# A minibinder against a phage DNA ligase

The target is a DNA ligase from unclassified Caudoviricetes, possibly a single domain of it.

Target sequence: MNLFSIAKKKQTEEIVQDDNSRKIYELINRRRRQMLIHSIIYYRLDANIIDDTTFNVWGRELLDLQTKYPEISKMVPMYEAFKNWDATTGYDLPMTNNHDIEVAKMLIKYEEVKNEK

Starting binder: MKYDDEFFDLDDLDDLIDELDILFKAIDDMAEENEDDLEDKLEDFVDALYVLGESKEELKKMIKILPKRTEDLSDEVKKYLYEYAQKVKYIN

Folding the sequences together gives this model.
């Protein structure tokens, strides 16, 4: 096996690993944001814009991803809040950040505008 | 006109425009007190899209229409949306 073949194989493996890692990183991040924001909508704003089945499915998917990819999970935002989260409820998530509360309010307003069509 | 026939699926484009219009109207309705919050509202806007469950493919479609949709927005807002769209594209 010559040096060119070795270098090309290593580059291909890094590209596949990087692409897969980015997908897992993005999905963990998105699920963490979803669990947090919909928990704020429910517990702090007394509203609900997704059904319980969707919330539960996303929560279980998040737990599976965090278990399967622990090194990626540590790199994704909100790791400390979610590392011991068990998907039974969003009540204990850190729901006090003003940015997150504003996003939750925006989504409630989005649903109101959508339903007024 | 502002609409480009080079878009590949008119139904997908209309759906994306409707979502953006709904979200922009929600932002306008919320931004009654302080114009200084515009950059924060834009971060809220993009995070809201992310929470709505937008896939990589849906975000790519939104990136394609951002220049056309942002004509009415200030240069500061256009810059911020463009930079974030590039960030989302890179992550996915």
């Amino acid at each position: 096996m010559n040096l060119f073949s070795i270098a090309k194989k290593k580059q291909t493996e890094e590209i596949v690993q990087d692409d897969n890692s980015r997908k897992i990183y993005e999905l963990i991040n998105r699920r963490r944001r979803q669990m947090l924001i919909h928990s704020i909508i429910y517990y702090r704003l007394d509203a609900n814009i997704i059904d319980d089945t969707t919330f539960n499915v996303w929560g279980r998917e998040l737990l599976d991803l965090q278990t399967k990819y622990p090194e990626i999970s540590k790199m994704v935002p909100m790791y400390e809040a979610f590392k011991n989260w068990d998907a039974t409820t969003g009540y204990d998530l850190p729901m006090t950040n003003n940015h997150d509360i504003e996003v939750a309010k925006m989504l409630i307003k989005y649903e109101e505008v959508k339903n007024e069509k | 006109m502002k609409y480009d026939d080079e878009f590949f699926d008119l139904d997908d484009l209309d759906d994306l425009i409707d979502e953006l219009d709904i979200l922009f109207k929600a932002i306008d309705d919320m931004a009654e007190e302080n114009e200084d919050d515009l950059e924060d509202k834009l971060e809220d806007f993009v995070d809201a899209l992310y929470v709505l469950g937008e896939s990589k493919e849906e975000l790519k479609k939104m990136i394609k229409i951002l220049p056309k949709r942002t004509e009415d927005l200030s240069d500061e807002v256009k810059k911020y949306l463009y930079e974030y769209a590039q960030k989302v594209k890179y992550i996915n």

Every structure and every effect on binding described here comes from computation, not experiment.

## The two contact helices and the adjoining loop

The first variant swaps binder Glu54, which grazes target Arg30, to Asp, and Gln86, which has no steady contact, to Glu. Introduced into the starting design, the pair produces no net change in predicted binding, and neither swap is kept. Asp54 gains a salt bridge to target Arg31 and a hydrogen bond to Trp58, perhaps offset by binder Asp47 losing its bridge to target Arg33.

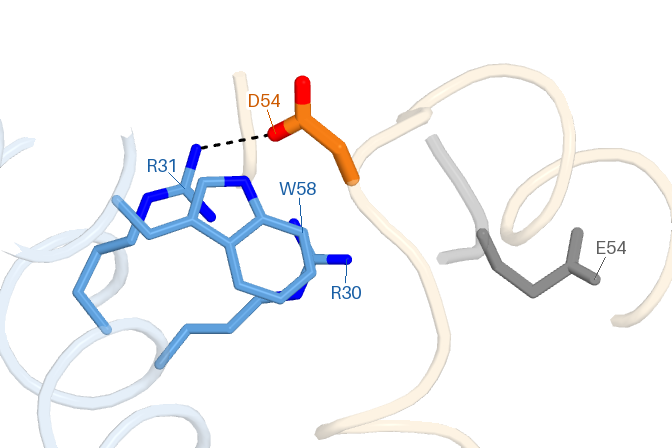
Glu54 to Asp near target Arg30, Arg31 and Trp58, with the old side chain gray, the new one orange and target residues blue. Throughout, dashed lines are the polar contacts of just the one model drawn; the discussion ignores those that don't recur across predictions.

Next come Ala26 to Met, Asp44 to Pro and Val51 to Ala. The old residues respectively meet target Lys109, hydrogen-bond to His99, and nestle against Ile37, His38 and Leu107. Relative to the start, the swaps greatly weaken the predicted association. No reliable placement emerges. Proline may disrupt helix 2, and alanine offers less hydrophobic surface.

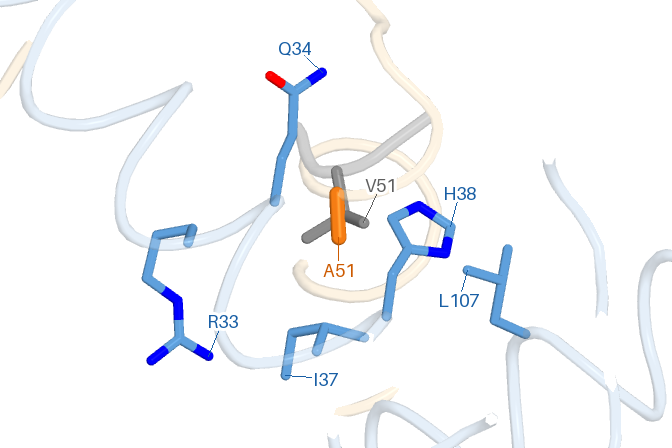
Val51 to Ala, with target Gln34, Ile37, His38 and Leu107.

In helix 1, Glu19 to Ala and Ile27 to Leu alter residues that brush target Tyr110 and rest on Met106, respectively. With both, the modeled binder appears to bind just as tightly, and the starting design stays. Ala19 settles against Tyr110, while Leu27, similar in size and character to isoleucine, keeps the Met106 contact.

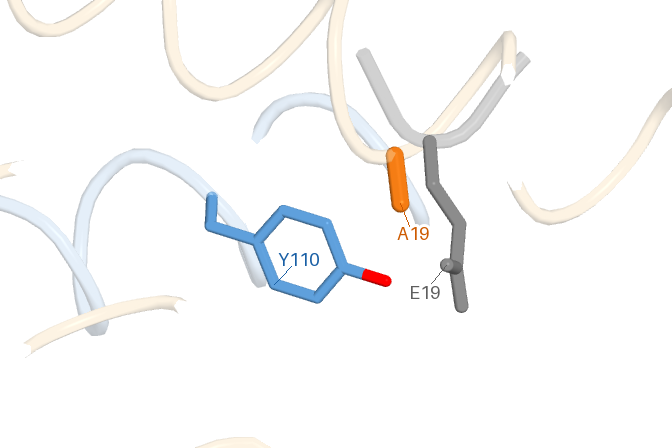
Glu19 to Ala beside target Tyr110.

Asp47 to Glu is combined with Glu54 to Asp and Lys56 to Pro. Binder Asp47 bridges to target Arg33 and hydrogen-bonds to His99, but lies near the like-charged Asp100. Glu54 grazes target Arg30, and Lys56 has no steady partner. When these swaps are modeled, the complex is stabilized, and the variant becomes the current lead. Glu47 keeps the bridge without the close approach to Asp100, Asp54 makes a backbone hydrogen bond with Arg30, and Pro56 touches target Glu26. Reduced repulsion and added contact may both contribute.

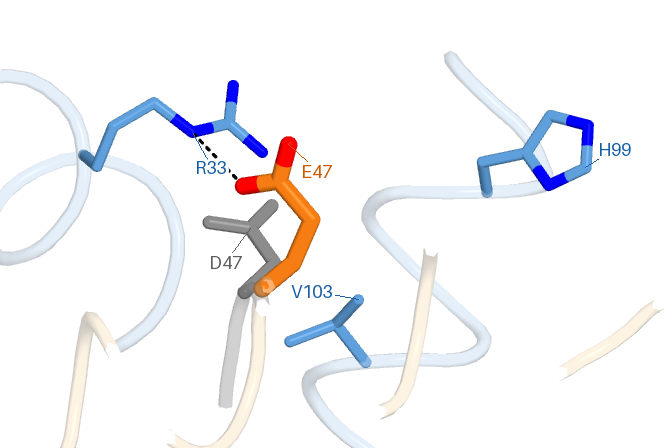
Asp47 to Glu among target Arg33, His99 and Val103.

## Tyr50 and the face of helix 1

Ile27 to Phe, Tyr50 to His and Gly53 to Tyr arrive together. Ile27 rests on target Met106, Tyr50 hydrogen-bonds to target Glu26 and the Arg30 backbone, and Gly53 makes a backbone bond with target Gln34. The binder is expected to bind worse than the current lead. Tyr53 preserves its bond, but Phe27 only skims Met106, and His50, probably too short, loses tyrosine's hydrogen bonds.

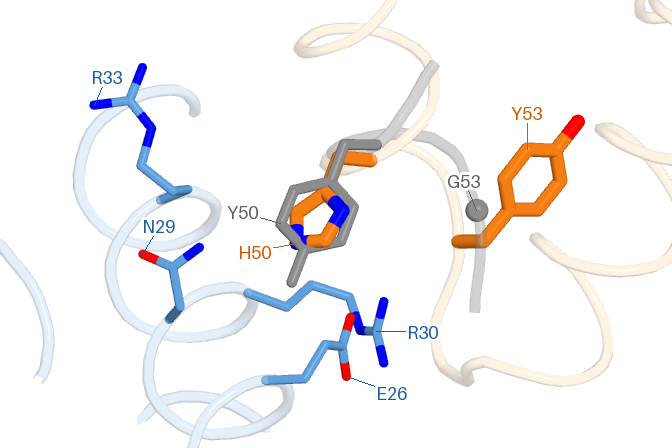
Tyr50 to His and Gly53 to Tyr, with target Glu26, Asn29, Arg30 and Arg33.

Leu23 to Gln and Met30 to Ile alter two binder residues that together cover target Lys105, Met106, Lys109 and Tyr110. Introduced into the current lead, they produce a predicted loss in binding. Gln23 retains only Tyr110 and Ile30 only Met106, suggesting that this surface prefers nonpolar side chains with reach.

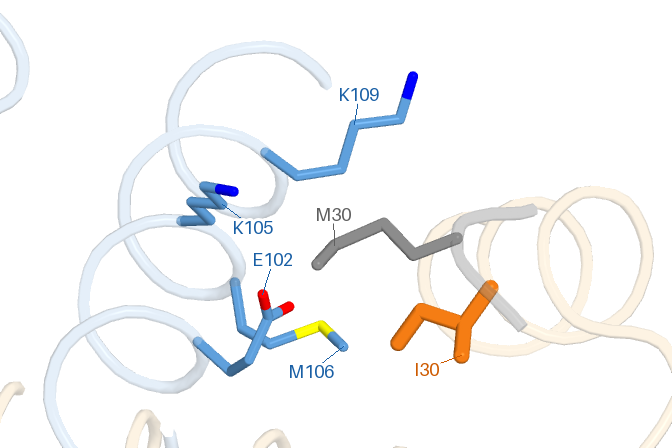
Met30 to Ile facing target Lys105, Met106 and Lys109.

Glu19 to Trp changes a residue skirting target Tyr110 and Lys114, while Lys41 to Arg changes the salt-bridge partner of target Glu102. Relative to the current lead, the computed association weakens. The binder cannot be placed with confidence, so no contacts explain why.

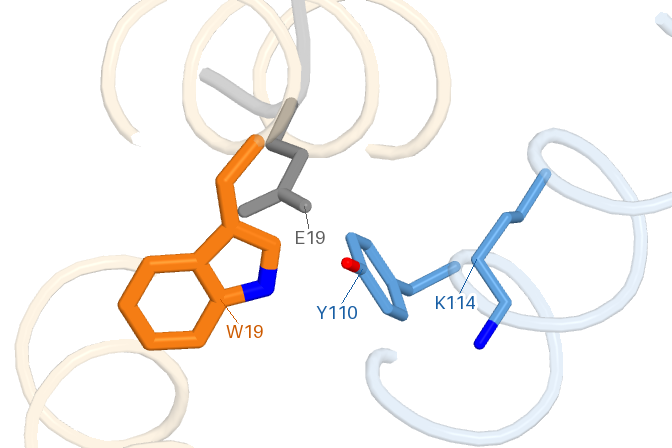
Glu19 to Trp near target Tyr110 and Lys114.

Met30 to Val shortens the side chain spanning target Lys105, Met106 and Lys109, and Tyr90 to Asn removes a ring lying against target Asn29. With these swaps, the model appears to bind less tightly. Neither replacement holds a steady contact, probably because both fall short of the target.

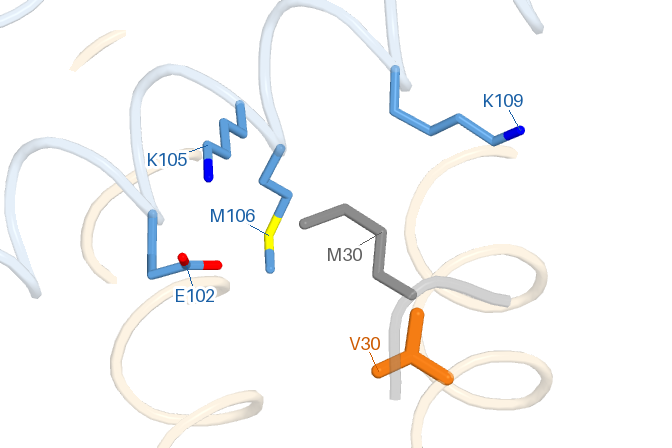
Met30 to Val opposite target Lys105, Met106 and Lys109.

Leu23 to Asp puts a charge where leucine meets target Met106 and Tyr110. Alongside it, Tyr50 to Phe removes the hydroxyl from a residue hydrogen-bonded to target Glu26. When the pair is modeled, the complex is destabilized. The binder shifts, Asp23 loses Met106, and Phe50 loses Glu26. A carboxylate probably suits the hydrophobic patch poorly, and the hydroxyl may help position the ring.

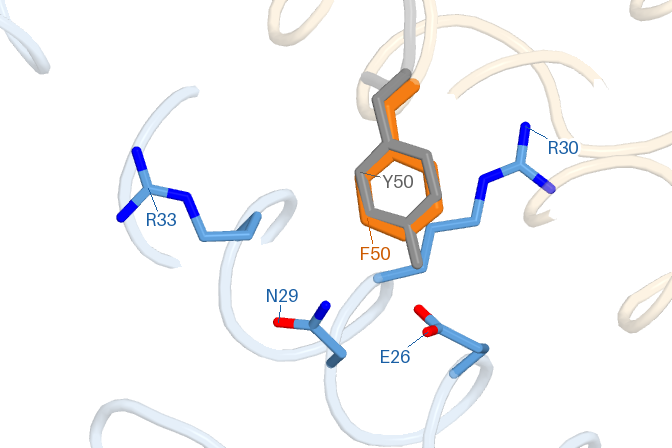
Tyr50 to Phe among target Glu26, Asn29, Arg30 and Arg33.

Tyr50 to Phe returns with Ile22 to Gln and Met30 to Gln, at positions covering target Tyr110 and Val113, and Lys105, Met106 and Lys109, respectively. The binder is predicted to bind worse. It shifts again: Gln22 disengages, Gln30 keeps only Lys109, and Phe50 makes no hydrogen bonds. Polar amides seem poor substitutes on this face of helix 1.

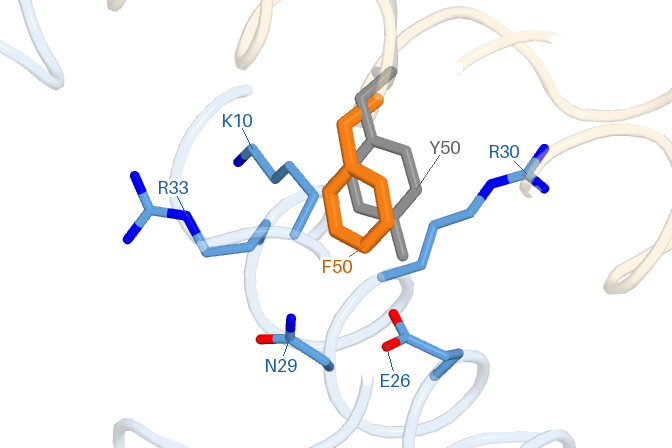
Tyr50 to Phe, with target Glu26, Arg30 and Arg33 among the residues drawn.

## The rim and the binder's C-terminal end

Asp29 to Glu lengthens a binder residue just grazing target Lys109, and Tyr90 to Asn again replaces the ring on target Asn29. Introduced into the current lead, they produce a loss in computed binding. Glu29 forms a salt bridge with Lys109, but Asn90 finds no partner, and the lost ring may outweigh an exposed ion pair.

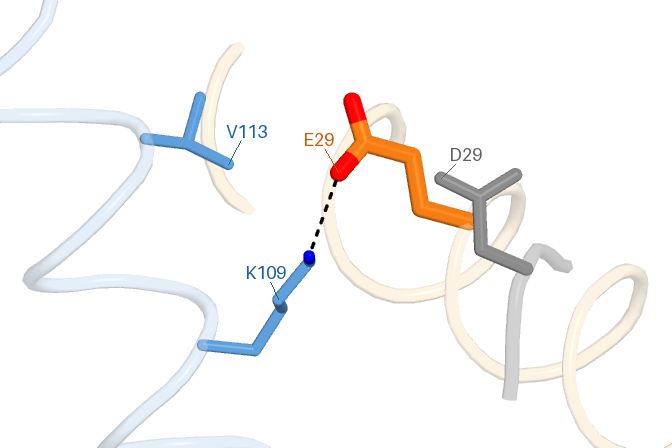
Asp29 to Glu beside target Lys109 and Val113.

The same Tyr90 to Asn swap is paired with Asn92 to Leu, at a terminal residue that brushes target Arg22. Relative to the current lead, the predicted association weakens. Leu92 reaches target Glu26, binder Pro56 leaves it, and Asn90 again makes no steady contact. Tyr90 appears valuable, though it is never swapped alone.

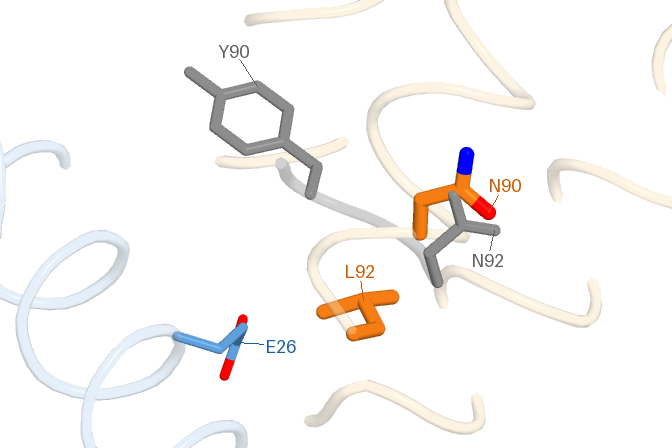
Tyr90 to Asn and Asn92 to Leu, with target Glu26.

Lys89 to Ile and Ile91 to Asn change a residue lying against target Tyr25 and one without steady contact. With both, the modeled binder appears to bind more tightly, and this becomes the current lead. Ile89 makes a backbone hydrogen bond with target Asn29, Asn91 skims target Tyr25 and Pro77, and binder Glu33 gains a bridge to target Lys109. The tail may simply sit better.

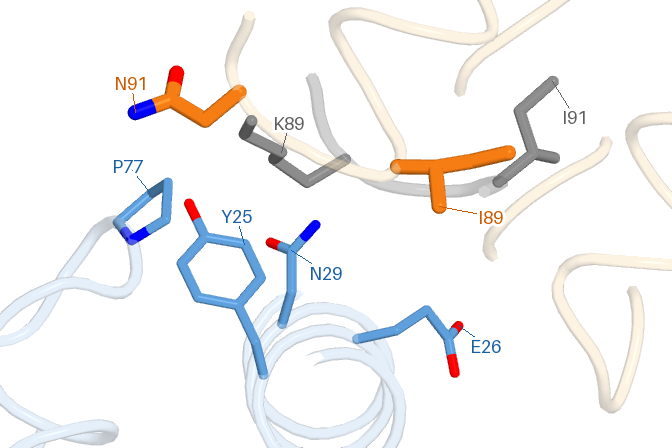
Lys89 to Ile and Ile91 to Asn near target Tyr25, Asn29 and Pro77.

Lys41 to Tyr replaces the partner of target Glu102 and Met106, while Val88 to Glu alters a residue whose backbone bonds to target Asn29. When these swaps are modeled, the complex is destabilized. Tyr41 keeps Met106 but cannot form the salt bridge, and binder positions 88 and 89 both release Asn29. Either loss could be responsible.

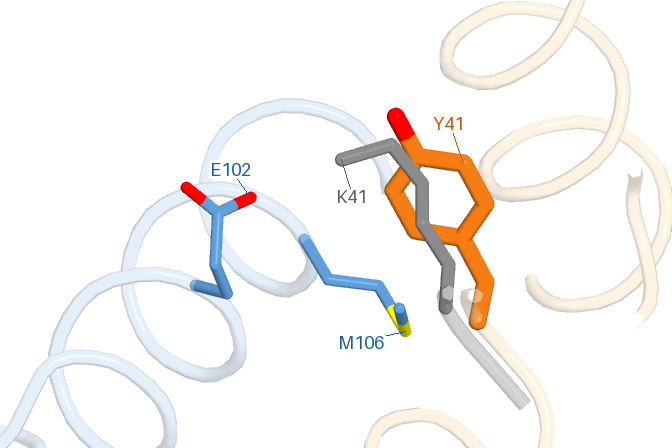
Lys41 to Tyr facing target Glu102 and Met106.

Glu19 to Leu, Asp54 to Lys and Asn91 to Leu follow. The old residues respectively graze target Tyr110, make a backbone bond with Arg30, and skim Tyr25 and Pro77. The binder is expected to bind worse. The leucines contact target Tyr110 and Arg22, but Lys54 loses its bond, perhaps repelled by Arg30, and the tail's bonds to target Asn29 disappear.

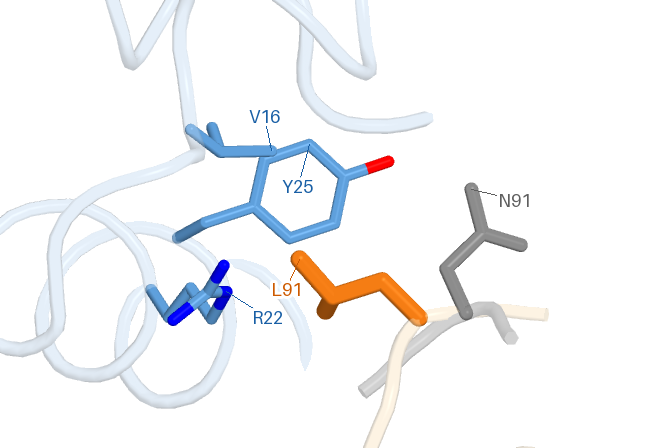
Asn91 to Leu near target Val16, Arg22 and Tyr25.

## The junction of helices 2 and 3

Leu52 to Met, Ser55 to Gln and Ile89 to Tyr alter residues that respectively cover target Leu107 and Tyr110, brush Arg30, and bond to Asn29. Introduced into the current lead, they produce a large predicted loss in binding. Met52 keeps both partners, Gln55 has none, and Tyr89 loses the Asn29 bond. Binder Leu23 and Lys41 also leave target Met106, suggesting a wider disturbance.

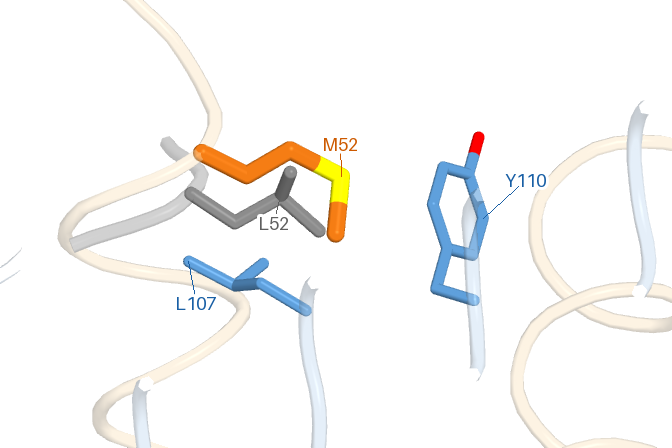
Leu52 to Met against target Leu107 and Tyr110.

Glu19 to Lys and Pro56 to His change residues grazing target Tyr110 and resting on target Glu26. Relative to the current lead, they greatly strengthen the predicted association, and both are kept. Each retains the same partner. Binder Tyr50 gains hydrogen bonds to target Asn29 and the Arg30 backbone, while Glu47 loses its bridge to target Arg33. The added bonds may help, but the contacts do not explain so large a gain.

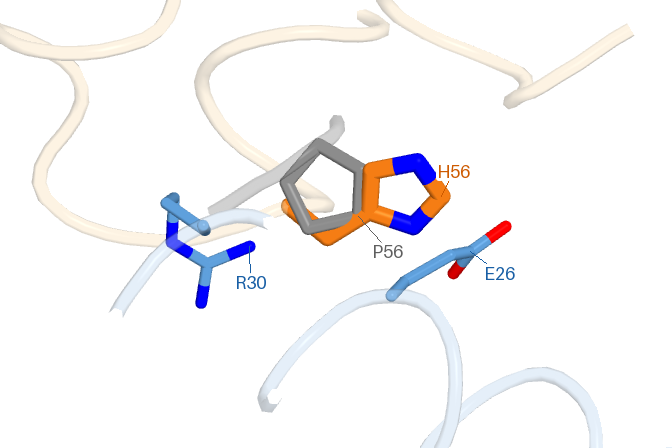
Pro56 to His beside target Glu26 and Arg30.

## What the target asks of a binder

That variant is the best overall, predicted to bind far better than the start. It carries Lys19, Glu47, Asp54, His56, Ile89 and Asn91.

Final binder: MKYDDEFFDLDDLDDLIDKLDILFKAIDDMAEENEDDLEDKLEDFVEALYVLGDSHEELKKMIKILPKRTEDLSDEVKKYLYEYAQKVIYNN

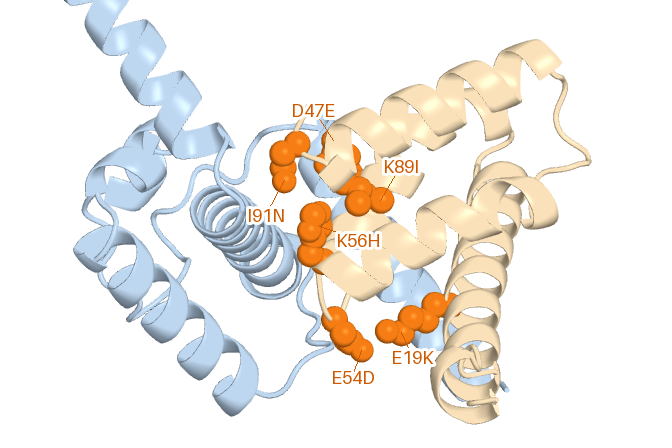
The final complex, with the target pale blue, the binder pale orange and side chains that differ from the start as orange spheres.

The predictions favor nonpolar side chains at binder positions 22, 23, 27, 30, 48, 51 and 52, covering target Ile37, Met106, Leu107, Tyr110 and Val113. Methionine's reach suits position 30. Position 50 favors tyrosine, with its ring against target Arg30 and Arg33 and hydrogen bonds around target Glu26 and Asn29.

Polar contacts border this core: binder Lys41 pairs with target Glu102, binder Glu33 with target Lys109, and binder Asp44 with target His99. The predictions also favor keeping Tyr90 and, in combination, Lys19 with His56.

They disfavor polar or shortened side chains on the hydrophobic face, proline inside helix 2, and loss of the Tyr50 hydroxyl. Because every variant combines swaps, these preferences remain inferences.